# Swapping side chains on a minibinder for ACR

The surface this binder covers on ACR, an archaeal protein, is largely greasy: a short stretch of helix beside loops rich in phenylalanine, leucine and other nonpolar residues. The 74-residue minibinder lays two helices across it.

Target sequence: MVRKVLKVDNKIIMKKVLFAKTTLERTKGLMFENEKKFDYALVFEFPTESKIRSSLHMLFVFFPIDVLFLNKNKIVVDKVTLTPFTPNYTPKKASKYVIEMPKGKAKGVKLGQKASWD

Starting binder: SVPAEIAALETRFFEIVAILAPLFMEGDATEAAVKKRGGATPKQRATLARLKKAIGALGKEMQQILDRIEELRQ

Structure prediction before any mutation:
Amino acid sequence: MVRKVLKVDNKIIMKKVLFAKTTLERTKGLMFENEKKFDYALVFEFPTESKIRSSLHMLFVFFPIDVLFLNKNKIVVDKVTLTPFTPNYTPKKASKYVIEMPKGKAKGVKLGQKASWD
Amino acid sequence: SVPAEIAALETRFFEIVAILAPLFMEGDATEAAVKKRGGATPKQRATLARLKKAIGALGKEMQQILDRIEELRQ
Repeated sequence: MVRKVLKVDNKIIMKKVLFAKTTLERTKGLMFENEKKFDYALVFEFPTESKIRSSLHMLFVFFPIDVLFLNKNKIVVDKVTLTPFTPNYTPKKASKYVIEMPKGKAKGVKLGQKASWD
Repeated sequence: SVPAEIAALETRFFEIVAILAPLFMEGDATEAAVKKRGGATPKQRATLARLKKAIGALGKEMQQILDRIEELRQ
């Protein structure tokens, strides 16, 4: 059973969603993940809406990924493709959620669209 | 105790991430300088070798930390 799906403006982008809930899980993110096993969207929720606290690293992430940054209302405020081993990326606007997915999966997503994963 | 051991492992994991970031930044800067020059000097090659060794060792320690935490949570 696929538990949750990622939608942007009601269009399904990913059929499998996992969550990084604890501080360790958020810090680890996709570190040491096998690209062949990365068939999901990883959703991060941060305690506050912030540019600095929603910043990402790609240390020991061995493949490029697509990333969406969402404000507290789940509106896309930044979109980027990050390369392996990027030491830091700070979103262009304050974000409360970050969604990491395989490269190419956010291709049609535009700033201002609304995400959901229910 | 198991919870105390896990907390210590998590603390070390976060510490390693903080150590790694400037090492990756130095590596990126060195690689950019090598590309701009059209080849590595002996000093640049020594720097890259040192960074590769340090980053590799820290990456291995991080994997061991994650494996140990998983073991303790069983």

Every structure and binding effect described here was computed, not measured. Each round made one or two swaps in the current lead, meaning the best design up to that point.

## Round 1: G59W

Binder G59, on helix 2, only grazed target F32 and F60. The G59W variant was predicted to bind less favorably than the starting design. It could not be placed with confidence, so crowding by the bulky tryptophan is only a guess.

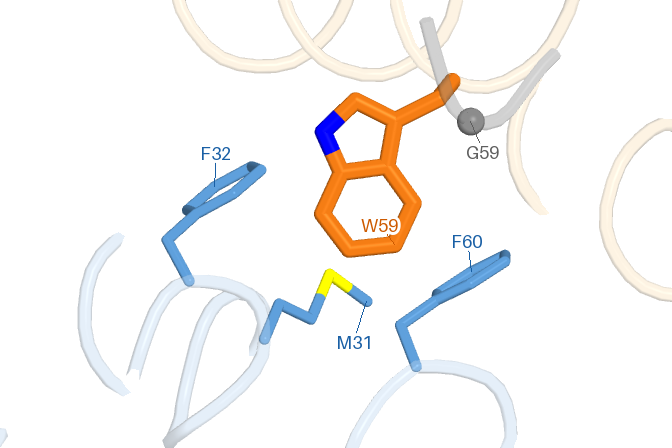
G59W by target M31, F32 and F60, with the old side chain gray, the new one orange and target residues blue. Here and below, any dashes link polar atoms that lie close in one sampled model; the description keeps to bonds found in a majority of the models.

## Round 2: A21I and Q63K

Binder A21, on helix 1, brushed target L59 and P87, while Q63, on helix 2, rested on target F32. Predicted affinity improved, and the pair became part of the current lead. Both new residues kept much the same contacts, which leaves the gain unexplained and neither swap with sole credit.

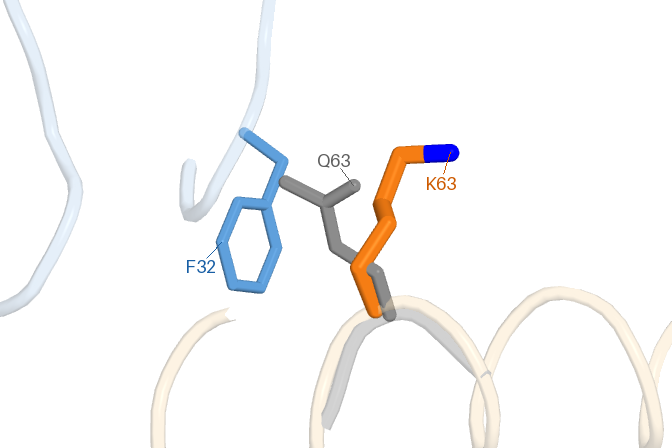
Q63K beside target F32.

## Round 3: I55W

On helix 2, binder I55 sat against target F60. The binder with I55W was predicted to be a comparable hit to the current lead, which stayed in place. Despite its size, tryptophan only skimmed that ring, so the extra bulk apparently bought nothing.

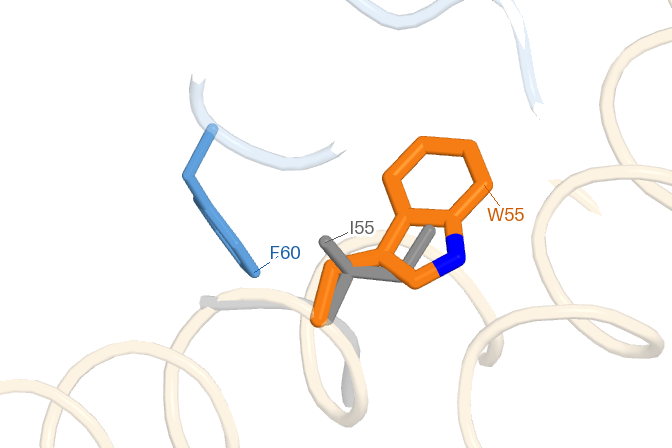
I55W beside target F60.

## Round 4: I55Q

The same isoleucine, lying against target F60, next became glutamine. The modelled grip was tighter than before, and I55Q was kept. Glutamine hardly touched target F60, but binder F24 now packed against it. A flexible, polar residue here may let the two aromatic rings settle together.

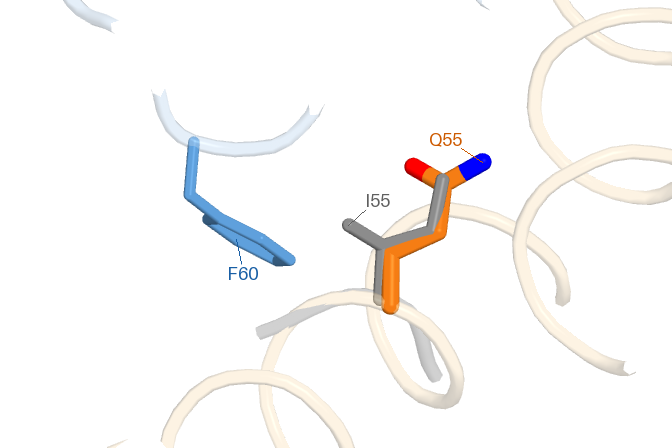
I55Q beside target F60.

## Round 5: E10D

Binder E10, on helix 1, leaned on target L24. E10D hurt predicted binding and was dropped. Aspartate scarcely reached that leucine, and binder I69 lost its contact with it too. With the charge unchanged, glutamate's extra carbon probably mattered for reach.

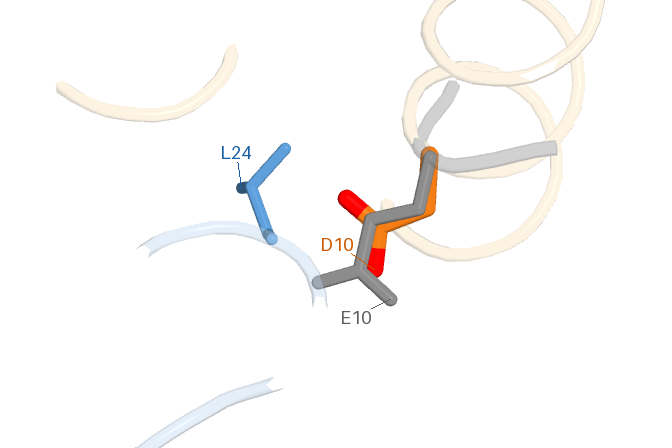
E10D beside target L24.

## Round 6: F13Y

Binder F13, on helix 1, nestled among target L24, T27, K28 and M31. When F13Y was tried in the current lead, computed binding declined sharply. Tyrosine kept those neighbors, although binder I69 came away from target L24. The added hydroxyl may be hard to accommodate in a snug, mostly nonpolar spot.

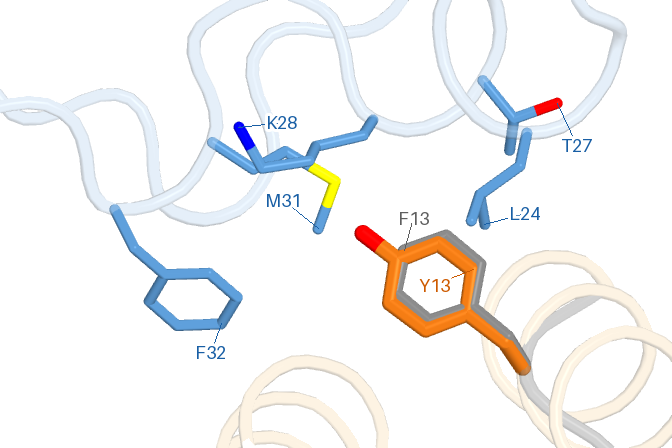
F13Y among target L24, T27, K28, M31 and F32.

## Round 7: F13L

Leucine then replaced the same ring, which met target L24, T27, K28 and M31. The F13L variant was predicted to bind far less favorably than the current lead. Only a faint touch on target L24 remained, suggesting that a smaller greasy side chain could not span the site.

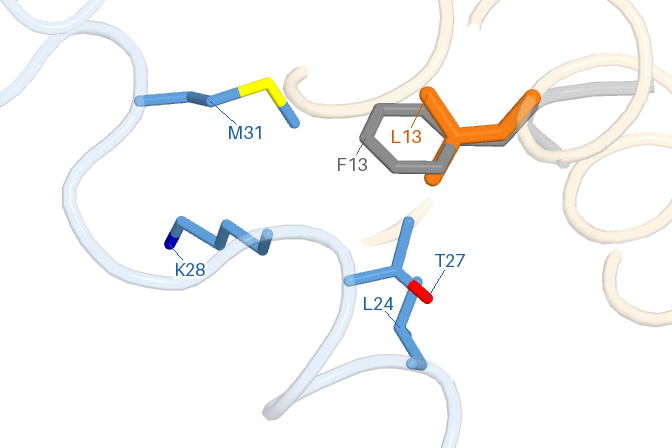
F13L among target L24, T27, K28 and M31.

## Round 8: F13L and F14E

This round paired F13L, at that same site, with a swap of binder F14, which covered target T23, L24 and T27. Predicted affinity was badly compromised. Leucine packed only on target T27, glutamate just brushed target T23 and T27, and binder F24 lost target F60. A charge probably suits this patch poorly, but F13L was already very costly alone, so the share due to F14E is unclear.

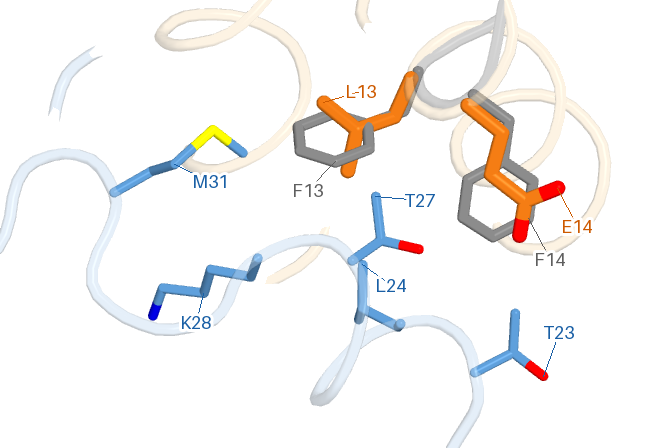
F13L and F14E by target T23, L24, T27, K28 and M31.

## Round 9: M62A

From helix 2, binder M62 reached target M31, F32 and F60. The binder with M62A was predicted to be a far stronger hit and became the current lead. Alanine retained only target F32, so the contacts alone do not explain the gain. Methionine may have been too bulky to let the helices seat comfortably.

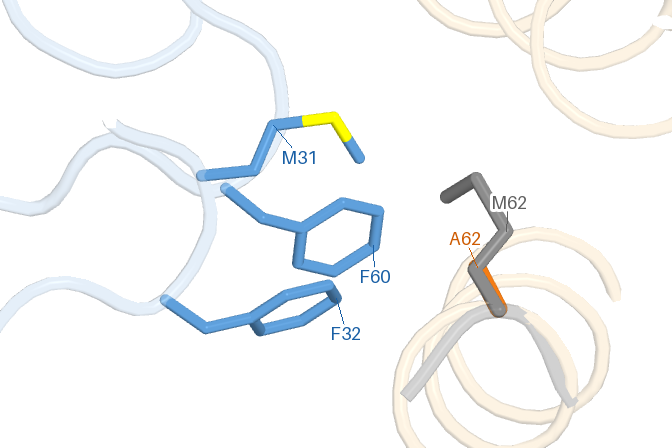
M62A by target M31, F32 and F60.

## Round 10: V17A and F24M

On helix 1, binder V17 met target T27, while F24 lay against target L59, F60, F85 and P87. With both swapped, the modelled grip was much looser. Alanine only grazed target T27 and L59, and methionine lost target F60 while keeping the rest. Thinner packing at either position could be responsible.

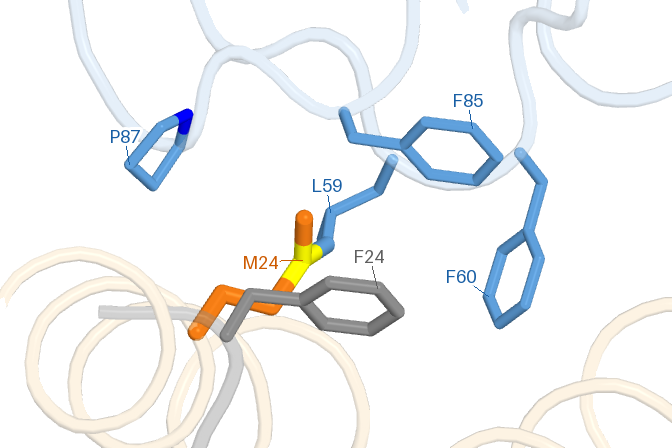
F24M among target L59, F60, F85 and P87.

## Round 11: I21Q

Binder I21 made only glancing contact with target L59 and P87. I21Q was about neutral for predicted binding and was not kept. Glutamine packed against target L59 and formed a hydrogen bond to the backbone of target P87. The cost of stripping water from its amide may have cancelled those gains.

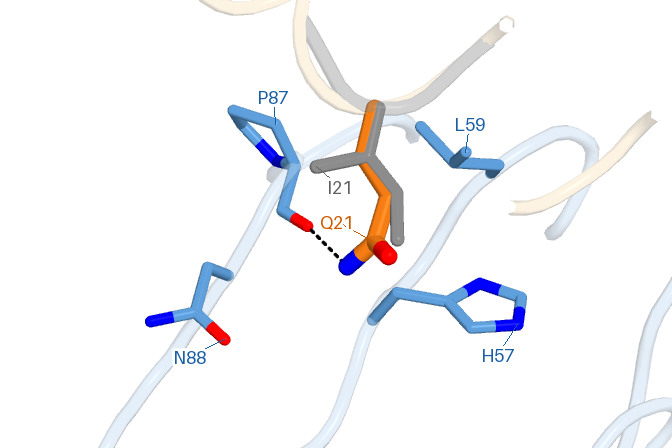
I21Q by target H57, L59, P87 and N88.

## Round 12: D28Y and L66Y

Binder D28, on helix 1, skimmed target P87, and L66, on helix 2, rested on target K28 and F32. When both tyrosines were introduced, computed binding fell steeply. Binder Y28 settled against target P87 and Y66 against target L24 and K28, but neither Y66 nor binder A62 held target F32. Losing that ring is a plausible cause, though the swaps were not tested separately.

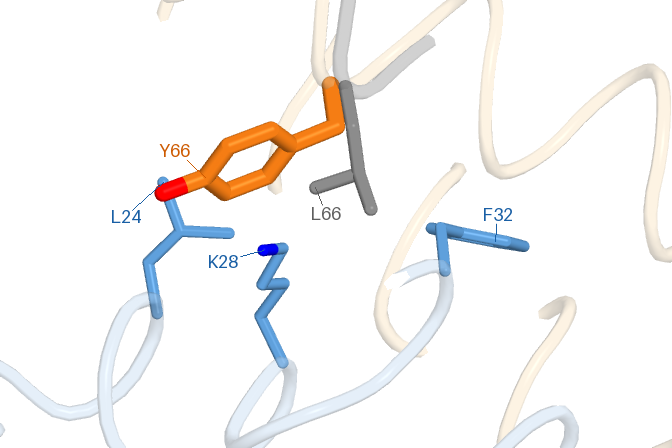
L66Y by target L24, K28 and F32.

## Round 13: F13I

Isoleucine took the place of binder F13 amid target L24, T27, K28 and M31. The F13I variant was predicted to bind less favorably than the current lead. Isoleucine kept just a light touch on target L24, and a new contact between binder V17 and target M31 did not make up the difference. Like leucine, it seemed to lack the ring's reach.

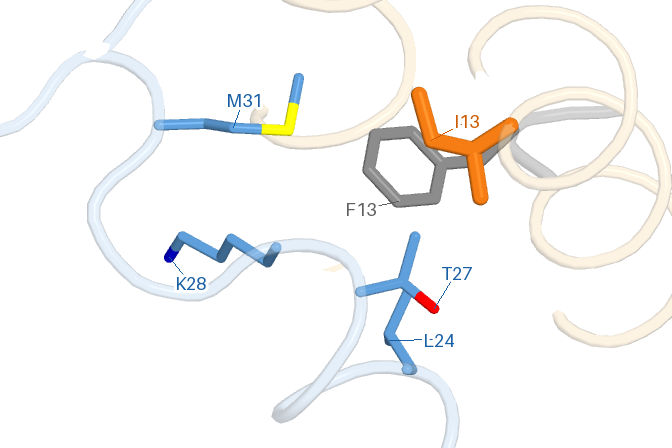
F13I among target L24, T27, K28 and M31.

## Round 14: Q55M and I69V

On helix 2, binder Q55 brushed target F60, and I69 pressed on target L24. Predicted affinity was compromised by the pair. Methionine still hardly met target F60, while the shorter valine nearly let go of target L24. The cost could reflect lost reach at position 69, lost polarity at 55, or both.

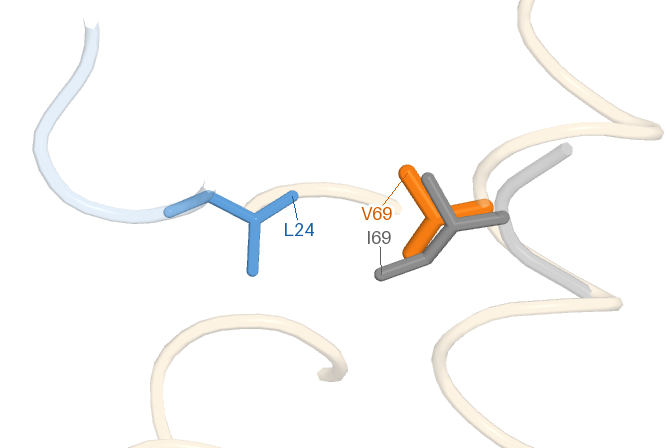
I69V beside target L24.

## Round 15: F13M and V17N

Binder F13 and V17 shared target T27, with the ring also meeting target L24, K28 and M31. The double variant was predicted to be a far weaker hit than the current lead. No reliable structure emerged to explain why, though removing the ring while making its neighbor polar may have disrupted their hydrophobic patch.

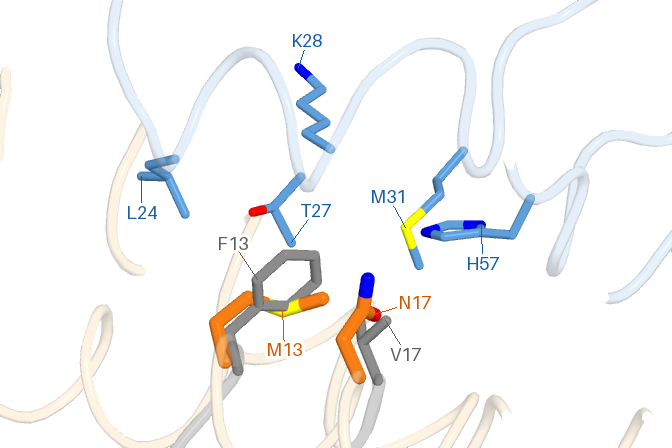
F13M and V17N by target L24, T27, K28, M31 and H57.

## Round 16: F24I

Binder F24 bridged target L59, F60, F85 and P87. With F24I, the modelled grip was looser than before. Isoleucine held target L59 and P87 but lost both phenylalanines, even as binder L20 picked up target L59. A broad aromatic ring seems better shaped to span these loops.

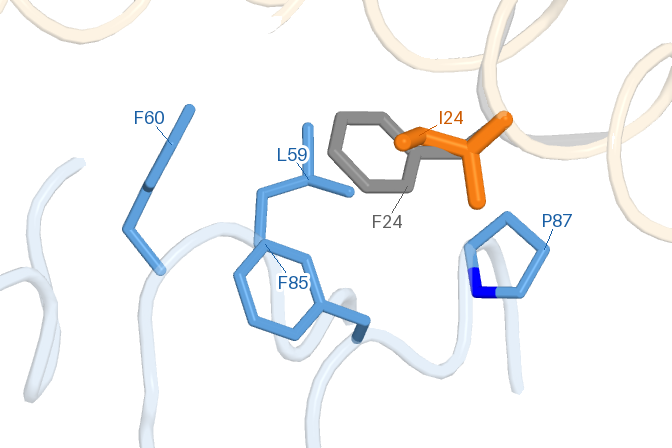
F24I among target L59, F60, F85 and P87.

## The best design

The lead from round 9 finished on top, carrying A21I, I55Q, M62A and Q63K. It was predicted to bind far better than the start, with a confidently modelled interface.

Final binder: SVPAEIAALETRFFEIVAILIPLFMEGDATEAAVKKRGGATPKQRATLARLKKAQGALGKEAKQILDRIEELRQ

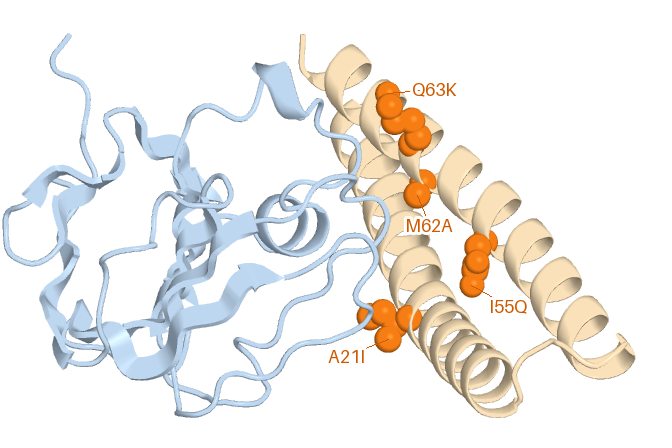
The whole final complex, with the target pale blue, the binder pale orange and side chains that differ from the start as orange spheres.

## What ACR wants from a binder

The predictions favor two phenylalanine anchors on binder helix 1: F13 against target L24, T27, K28 and M31, and F24 against target L59, F60, F85 and P87. Every variant that replaced either fared worse. Binder F14, V17, L20 and M25 complete the nonpolar face, though none was tested alone. Binder E10 appears to need its length to reach target L24, and the same may hold for I69.

On helix 2, the predictions favor restraint near target F32 and F60: small alanine at binder position 62 and polar glutamine at 55, with binder K63 and L66 helping to cover target F32. They argue against tryptophan at binder position 59, paired tyrosines at 28 and 66, and even an added hydroxyl at 13. Extra contacts did not guarantee better predicted binding, so the favored approach is to keep the helix 1 rings and avoid added bulk on helix 2.